An arginine juts from one helix of this binding site, offering both a positive charge and a long stem to pack against, with leucines and aromatic rings nearby. It belongs to our target, an HTH hxlR-type domain-containing protein from Methanobacteriaceae.

The target sequence: MTLNPRKLEYYERKYERNPVEEAVKYLSNKWTLHILRDLFLGKCRFNEFNANRKSLDNKSLSRCLKTMENNGLIYKVIDENDSRNTQYFLTDKGRSFNRVFYELLLFAIENDEDNEFYSDYEKDELKEMYKEILEIA

The starting binder, a 70-residue minibinder: SRWDTYTEEEKAMARKILAFHLDLLIAAILNGPGIDDKDGSYTPEEKREKNAEFKAFLARLQAKRKAAAQ

Backbone model:
């Protein structure tokens, strides 16, 4: 099929960047992974995200949360009477990242050939725990 | 499902296990050879203690499940 010049330019621009390339954007910021982990486990407040994370200062955390919000991973709920009570929650898009964590965990425990750290029964139990807590369908 | 048979205490422990495994996974992703990320990291002793505690819990679940199947 031969495209006219205007359609060819559209296809070249549209198909110049594959959405797979955008996935690295979500994984390259180290605080994003830590914050996603916290959100999956039920944390929702700014001071909960930087607890026990000495190198995560308030400026870096604020920037990370803003980026995650702009990327559609989280949304915030602002307390009209006190903005310091802001809570953060996963969007459906952000919650879908739980499958990435699940599959990586699964890969890790399934491929422990040299050490056999977990028995088959233990692996089955862990998979159930991961699946339920991470809400994998 | 297996999850529905867990007590609330067992579910709490399962969440601690996942939290620990996610911390290990994230540290491994970020800290590969030559990267030092001390946040969320565990000392070797802390890792041994948590691994031992969580394996003992898994063993108890296994024994409980075997007994229930008889």
């Amino acid at each position: 099929m031969t495209l006219n010049p205007r359609k060819l330019e559209y296809y070249e621009r549209k198909y110049e960047r594959n959405p797979v390339e955008e996935a690295v954007k979500y994984l390259s910021n180290k605080w994003t992974l830590h914050i996603l982990r916290d959100l999956f486990l039920g944390k929702c407040r700014f001071n909960e995200f930087n607890a026990n994370r000495k190198s995560l200062d308030n400026k870096s955390l604020s920037r990370c949360l803003k980026t995650m919000e702009n990327n559609g991973l989280i949304y915030k709920v602002i307390d009209e009477n006190d903005s310091r009570n802001t809570q953060y929650f996963l969007t459906d898009k952000g919650r879908s990242f739980n499958r990435v964590f699940y599959e990586l965990l699964l890969f890790a425990i399934e491929n422990d050939e040299d050490n056999e750290f977990y028995s088959d029964y233990e692996k089955d139990e862990l998979k159930e725990m991961y699946k339920e807590i991470l809400e994998i369908a | 499902s297996r999850w529905d048979t867990y007590t609330e205490e067992e579910k709490a422990m399962a969440r601690k296990i996942l939290a620990f495994h996610l911390d290990l996974l994230i540290a491994a992703i970020l800290n590969g050879p030559g990267i030092d990320d001390k946040d969320g990291s565990y000392t070797p002793e802390e890792k041994r203690e948590k691994n031992a505690e969580f394996k003992a819990f898994l063993a108890r679940l296994q024994a409980k499940r075997k007994a229930a199947a008889q």

That arginine is the target's R37, and the binder's first helix lies across it. The binder's second helix faces the target's stretch from F117 to M129. Every structure and every effect on binding here is computed, not measured. Each step mutates the working design, meaning the best binder so far.

## Step 1: L25R

Here's the takeaway for L25R: predicted binding deteriorates. The binder's L25, in the first helix, packs against the target's L104 and L105. Arginine trades that packing for a salt bridge with the target's D112, and the pose shifts. The new charge pair apparently cannot repay the loss of a hydrophobic fit, so leucine stays.

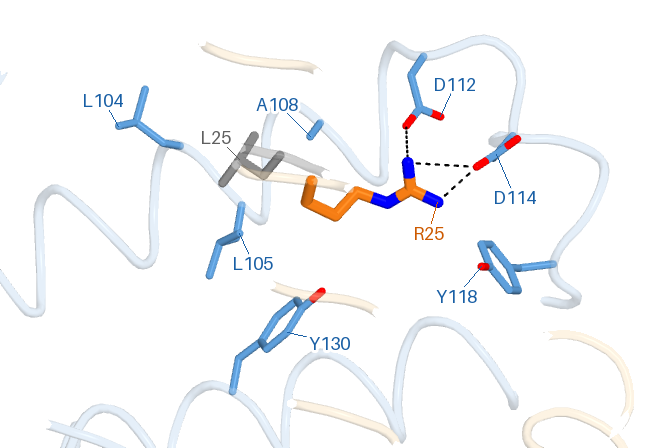
L25R near the target's L104, L105 and D112, with the old side chain gray, the new one orange and target residues blue. In every panel, a dashed line is a polar contact in that particular model; the text follows the consensus of the predictions, so the two can differ.

## Step 2: L58N

The L58N mutant should bind less avidly than the working design. From the second helix, L58 nestles among the target's Y118, E122, E125 and L126. Asparagine keeps E122 and picks up Y121 but loses the rest. A small polar amide probably covers this surface poorly, and we discard it.

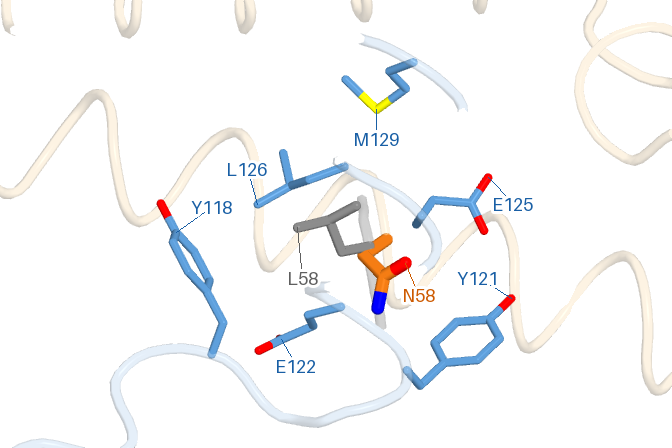
L58N with the target's Y118, Y121, E122, E125 and L126.

## Step 3: G40M, K55Y, F57Y, R65T

Carrying G40M, K55Y, F57Y and R65T, the modelled complex appears less stable. The new loop methionine reaches the target's H34 and R53, and the binder's Y57 still rests on the target's M129. However, the binder's K55 and R65 give up salt bridges to the target's E122 and E125 for contacts with aromatic residues. That may be the cost, though a combined change cannot isolate it. None is kept.

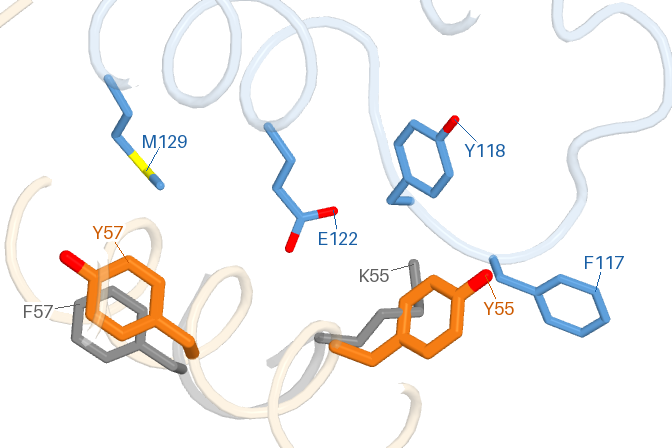
K55Y and F57Y with the target's F117, Y118, E122 and M129.

## Step 4: K55S

When K55S is introduced, predicted binding is essentially unchanged. The binder's K55 packs on the target's F117, hydrogen-bonds to its backbone and pairs with the target's E122. Serine only grazes E122. The binder's W3 gains packing elsewhere, which might compensate, but with no net benefit we keep lysine.

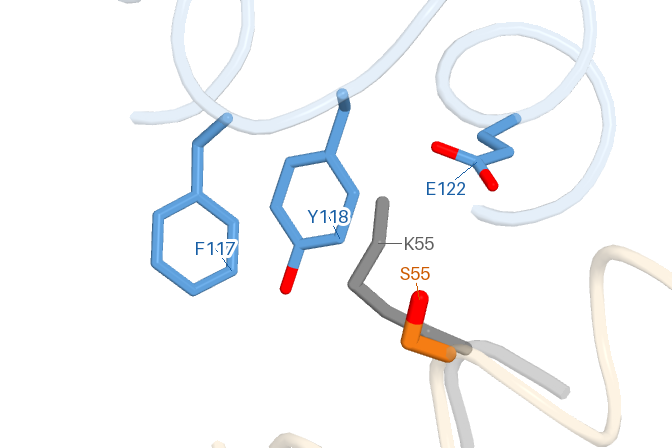
K55S with the target's F117, Y118 and E122.

## Step 5: R2K

Introduce R2K and what you get is a predicted improvement in binding. In the binder's opening loop, either side chain forms a salt bridge with the target's E125 and packs on its E128. The binder's W3 gains contact with E128 while its L61 loses contact with E125, which hardly explains the gain. R2K enters the working design.

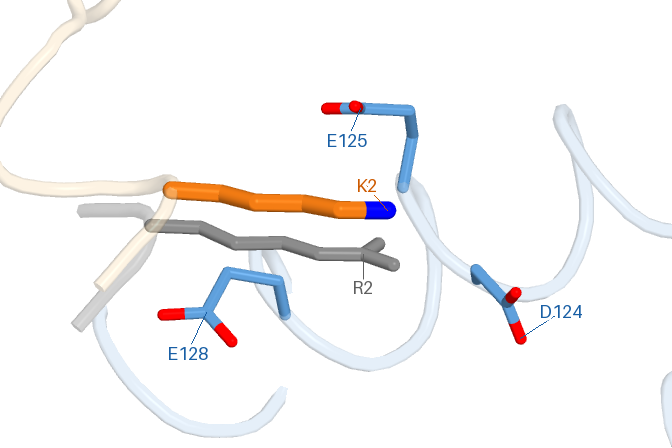
R2K with the target's D124, E125 and E128.

## Step 6: L18F, H21G, L22V, D39S

For L18F, H21G, L22V and D39S together, the takeaway is that predicted binding deteriorates sharply. The binder's F18 and V22 keep their predecessors' partners. Glycine, however, erases H21's hydrogen bonds to the target's Y118 and Y130, and tends to destabilize helices. Serine loses the loop residue D39's hold on the target's K30, W31 and S55. Either loss could matter, and the set is dropped.

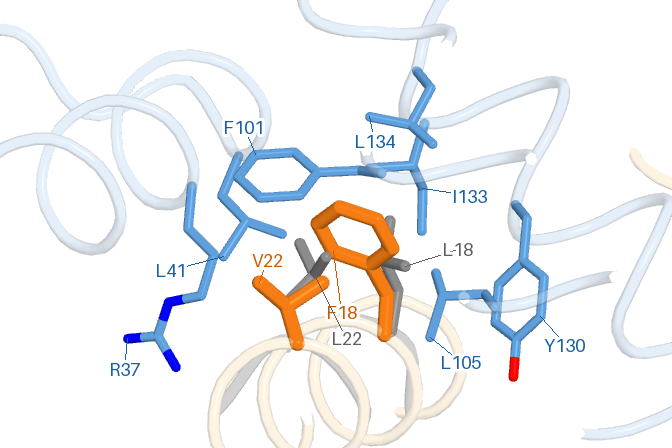
L18F and L22V with the target's R37, L41, F101, L105 and Y130.

## Step 7: L18F, H21F, F57I, L58F

The mutant with L18F, H21F, F57I and L58F should bind far less avidly. The binder's F21 packs against the target's Y118 and Y130 but cannot hydrogen-bond to them as histidine does. Its I57 loses the target's M129, which F58 now touches. Lost hydrogen bonds or crowding by the new rings could be responsible. The working design stands.

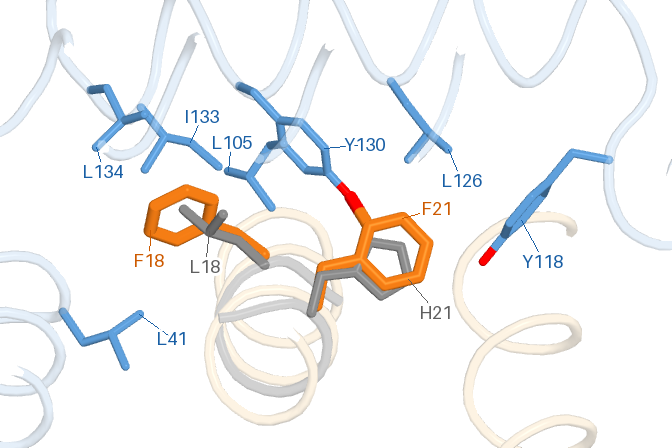
L18F and H21F with the target's L41, L105, Y118, L126 and Y130.

## Step 8: Q62E

Carrying Q62E, the modelled complex appears about as stable as before. Glutamine and glutamate have nearly the same shape, and both lie against the target's Y121 from the second helix. The contact seems indifferent to the added charge. Q62 stays.

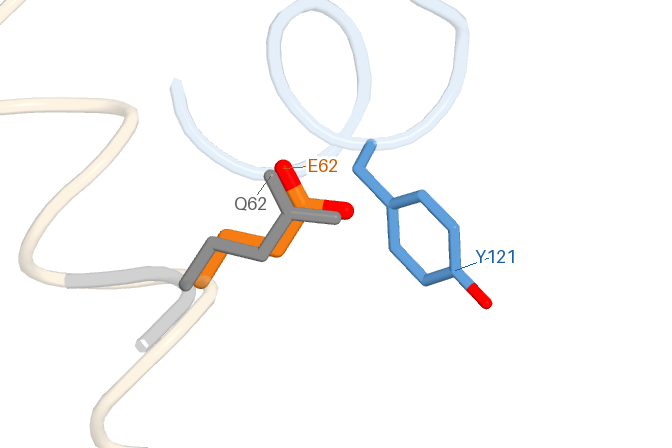
Q62E beside the target's Y121.

## Step 9: A14S, A19L, L22R, K38Y

When A14S, A19L, L22R and K38Y are introduced, predicted binding is greatly weakened. No reliable pose emerges, so we can reason only from the old contacts. The binder's L22 packs on the target's R37 and F101, and an arginine there would bring positive charge to a greasy spot beside another positive charge. That is a plausible but unproven cause. All four are discarded.

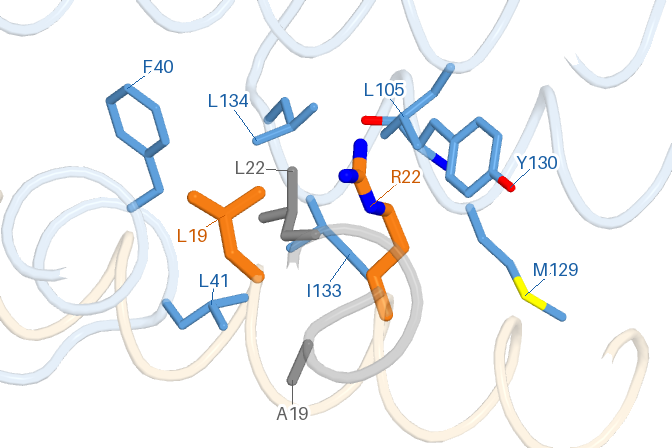
L22R and A19L, laid onto the earlier design's pose, near the target's F40, L41, L105 and Y130.

## Step 10: A14I, I17L, L61Y, Q62V

Introduce A14I, I17L, L61Y and Q62V and you get a decline in predicted binding. The binder's I14, Y61 and V62 all gain packing, while position 17 moves from the target's M129 to its L126. Meanwhile, the binder's K2 and Y6 lose their polar bonds to the target's E125. Extra bulk may be displacing the opening loop, so look beyond the mutated residues when reading a model. Nothing is carried forward.

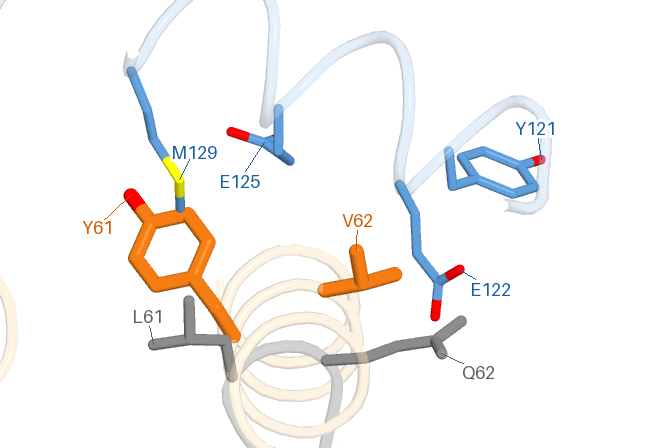
Q62V and L61Y with the target's Y121, E122, E125 and M129.

## Step 11: A19Q

The takeaway for A19Q is that predicted binding holds steady. The binder's A19 hydrogen-bonds through its backbone to the target's R37. Glutamine instead packs against R37 and the target's L41, apparently an even exchange. Alanine remains.

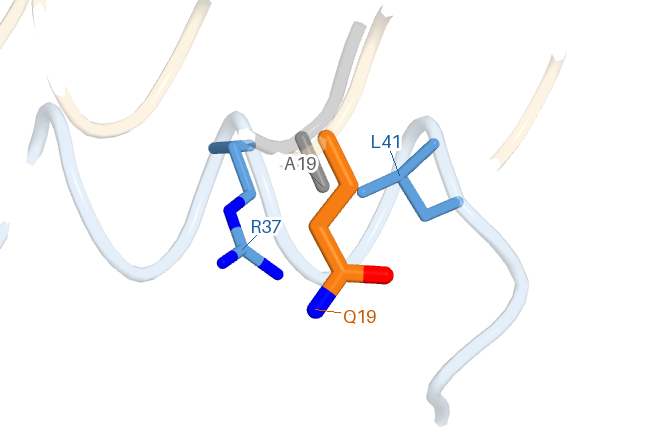
A19Q with the target's R37 and L41.

## Step 12: N51L

The N51L mutant should bind much as the working design does. In the second helix, N51 touches the target's F117, and leucine extends that contact to its Y118. A hydrophobic side chain suits these rings, yet the extra packing brings no evident benefit. We keep asparagine.

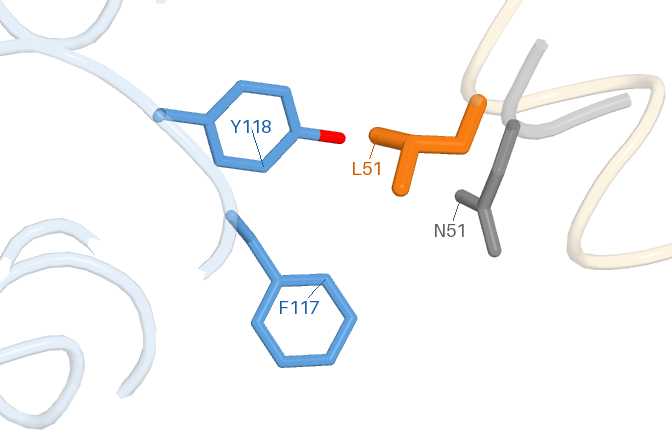
N51L with the target's F117 and Y118.

## Step 13: L22I, K55L, L58I, Q62D

Carrying L22I, K55L, L58I and Q62D, the modelled complex appears far less stable, and the binder has no dependable placement. Isoleucine branches closer to the backbone than leucine, so it may fit poorly against the target's F101 at position 22, or its Y118 at position 58. K55L also removes the charge that pairs with the target's E122. These causes cannot be separated, and the set is dropped.

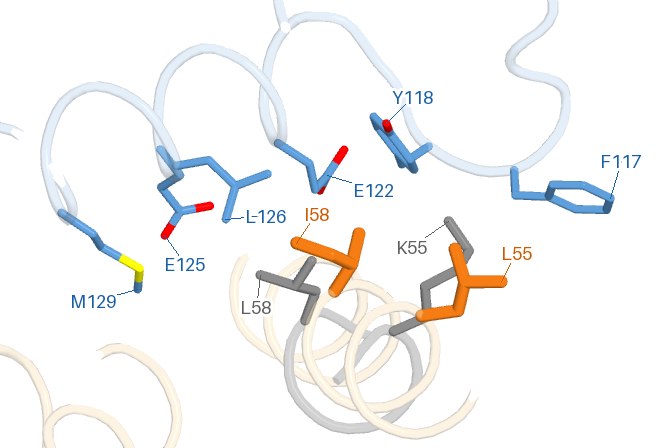
L58I and K55L with the target's F117, Y118, E122 and L126.

## Step 14: A63E

When A63E is introduced, predicted binding is essentially unchanged. Neither alanine nor glutamate at this second-helix position makes steady contact with the target, so the new charge presumably has nothing to act on. A63 stays.

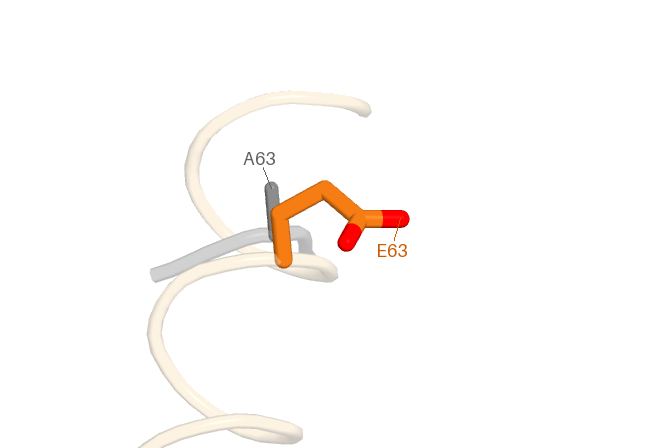
A63E, with no target residue close enough to be drawn.

## Step 15: W3Y, L18M, H21M, N51M

Introduce W3Y, L18M, H21M and N51M and the result is a decline in predicted binding. The binder's M18 keeps leucine's partners, M51 adds the target's Y118, and Y3 covers less of the target than tryptophan does. M21 touches the target's Y130 but lacks histidine's hydrogen bonds, a loss shared with steps 6 and 7. That makes position 21 a suspect, though it has not been changed alone. The set is rejected.

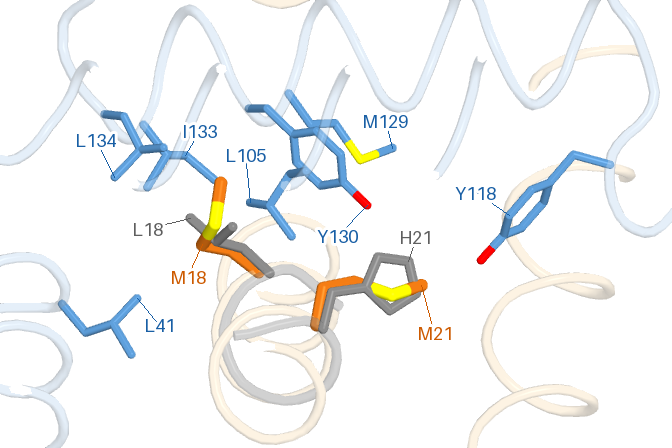
L18M and H21M with the target's L41, Y118, Y130, I133 and L134.

## Step 16: K55S

Here's the takeaway for K55S, now tried alongside R2K: predicted binding deteriorates. As in step 4, serine forfeits the links to the target's F117 and E122. This time the binder's W3 loses packing on the target's E128 instead of gaining it. The value of K55 may therefore depend on the rest of the binder, and it stays.

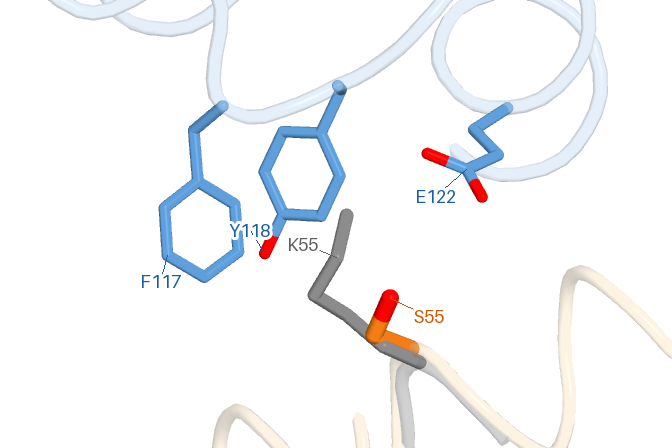
K55S near the target's F117, Y118 and E122.

## Step 17: H21Y, L22P, K38M, F57Y

The mutant with H21Y, L22P, K38M and F57Y should bind far less avidly. Its pose is too uncertain to read contacts from. Proline lacks the backbone hydrogen that a helix needs, so L22P could distort the first helix where it meets the target's R37 and F101. The binder's H21 is replaced as well, leaving the blame unresolved. None is kept.

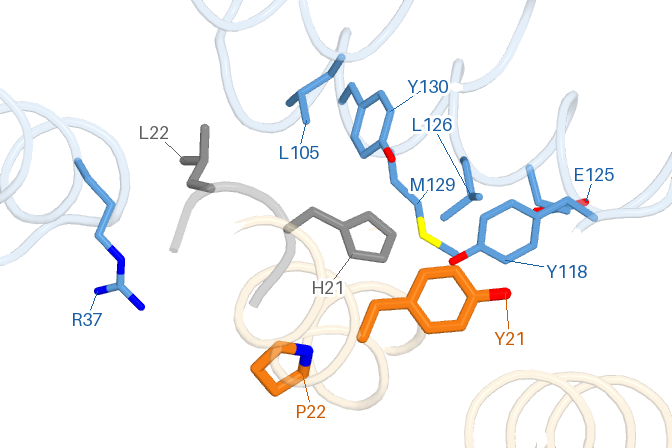
H21Y and L22P, laid onto the earlier design's pose, near the target's R37, L105, Y118 and Y130.

## Step 18: W3Y, E8P, I35V, Q62E

Carrying W3Y, E8P, I35V and Q62E, the modelled complex appears more stable. The binder's Y3 keeps the target's E132 and I133 while releasing E128 and M129, and its E62 still rests on the target's Y121. Positions 8 and 35 make no steady target contact, although proline is often comfortable near the start of a helix, where P8 sits.

Elsewhere, the binder's R15 gains a hydrogen bond to the backbone of the target's L41, while its D4 comes near the like-charged E132. These contacts do not clearly explain the gain. Q62E was neutral alone and no single mutation can take the credit, so all four enter the working design together.

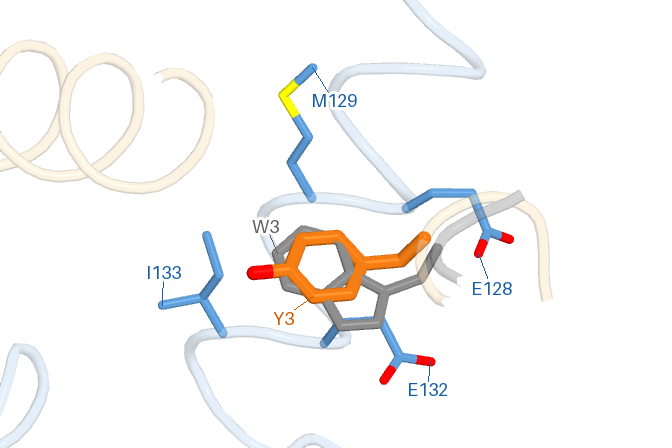
W3Y with the target's E128, M129, E132 and I133.

## Step 19: L58F

When L58F is introduced, predicted binding is essentially unchanged. Phenylalanine keeps the target's E122, E125 and L126 and trades its Y118 for M129. Together with step 2, this suggests that position 58 needs hydrophobic bulk but allows some freedom of shape. Leucine stays.

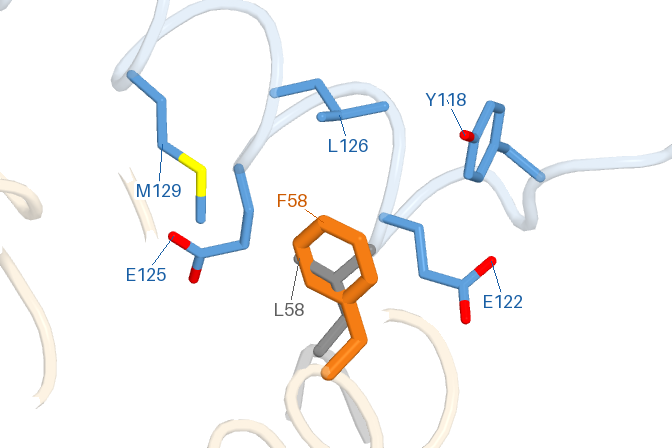
L58F with the target's Y118, E122, E125, L126 and M129.

## What this target wants

The best design is the one from step 18. It carries R2K, W3Y, E8P, I35V and Q62E, and is predicted to bind far better than the start, with a confidently modelled interface.

Its sequence: SKYDTYTPEEKAMARKILAFHLDLLIAAILNGPGVDDKDGSYTPEEKREKNAEFKAFLARLEAKRKAAAQ

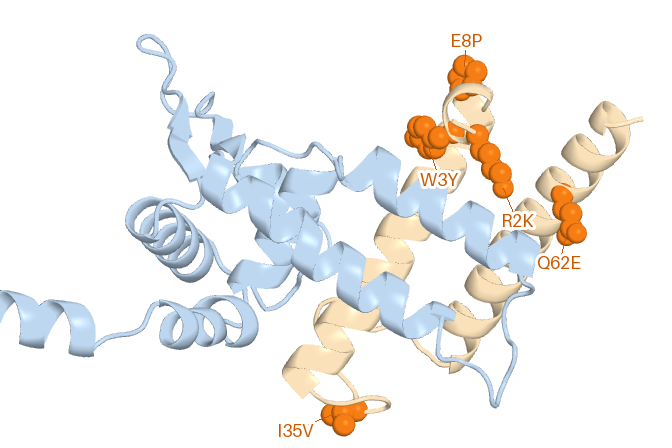
The final complex, with the target pale blue, the binder pale orange and side chains that differ from the start as orange spheres.

The predictions favor a hydrophobic face on the first helix, where the binder's L18, L22, L25 and I26 cover the target's L41, F101, L104, L105 and the stem of R37. Beside them, the binder's D23 pairs with R37, and its H21 hydrogen-bonds to the target's Y118 and Y130. Every variant changing position 21 or 22 fared worse, though always with other mutations present, so histidine and leucine are the cautious choices. The second helix does best with a sizeable hydrophobic residue, leucine or phenylalanine, at position 58.

Around this core, the predictions favor positive charges facing the target's glutamates: the binder's K2 and R65 toward E125, and its K55 toward E122. Lysine outperforms arginine at position 2, while positions 19, 51, 62 and 63 each tolerate the single substitution tried. Avoid arginine in place of L25, a small polar residue at position 58, and helix breakers in the middle of the first helix. Added packing alone is no reason to expect tighter binding, especially when it costs an existing hydrogen bond or salt bridge.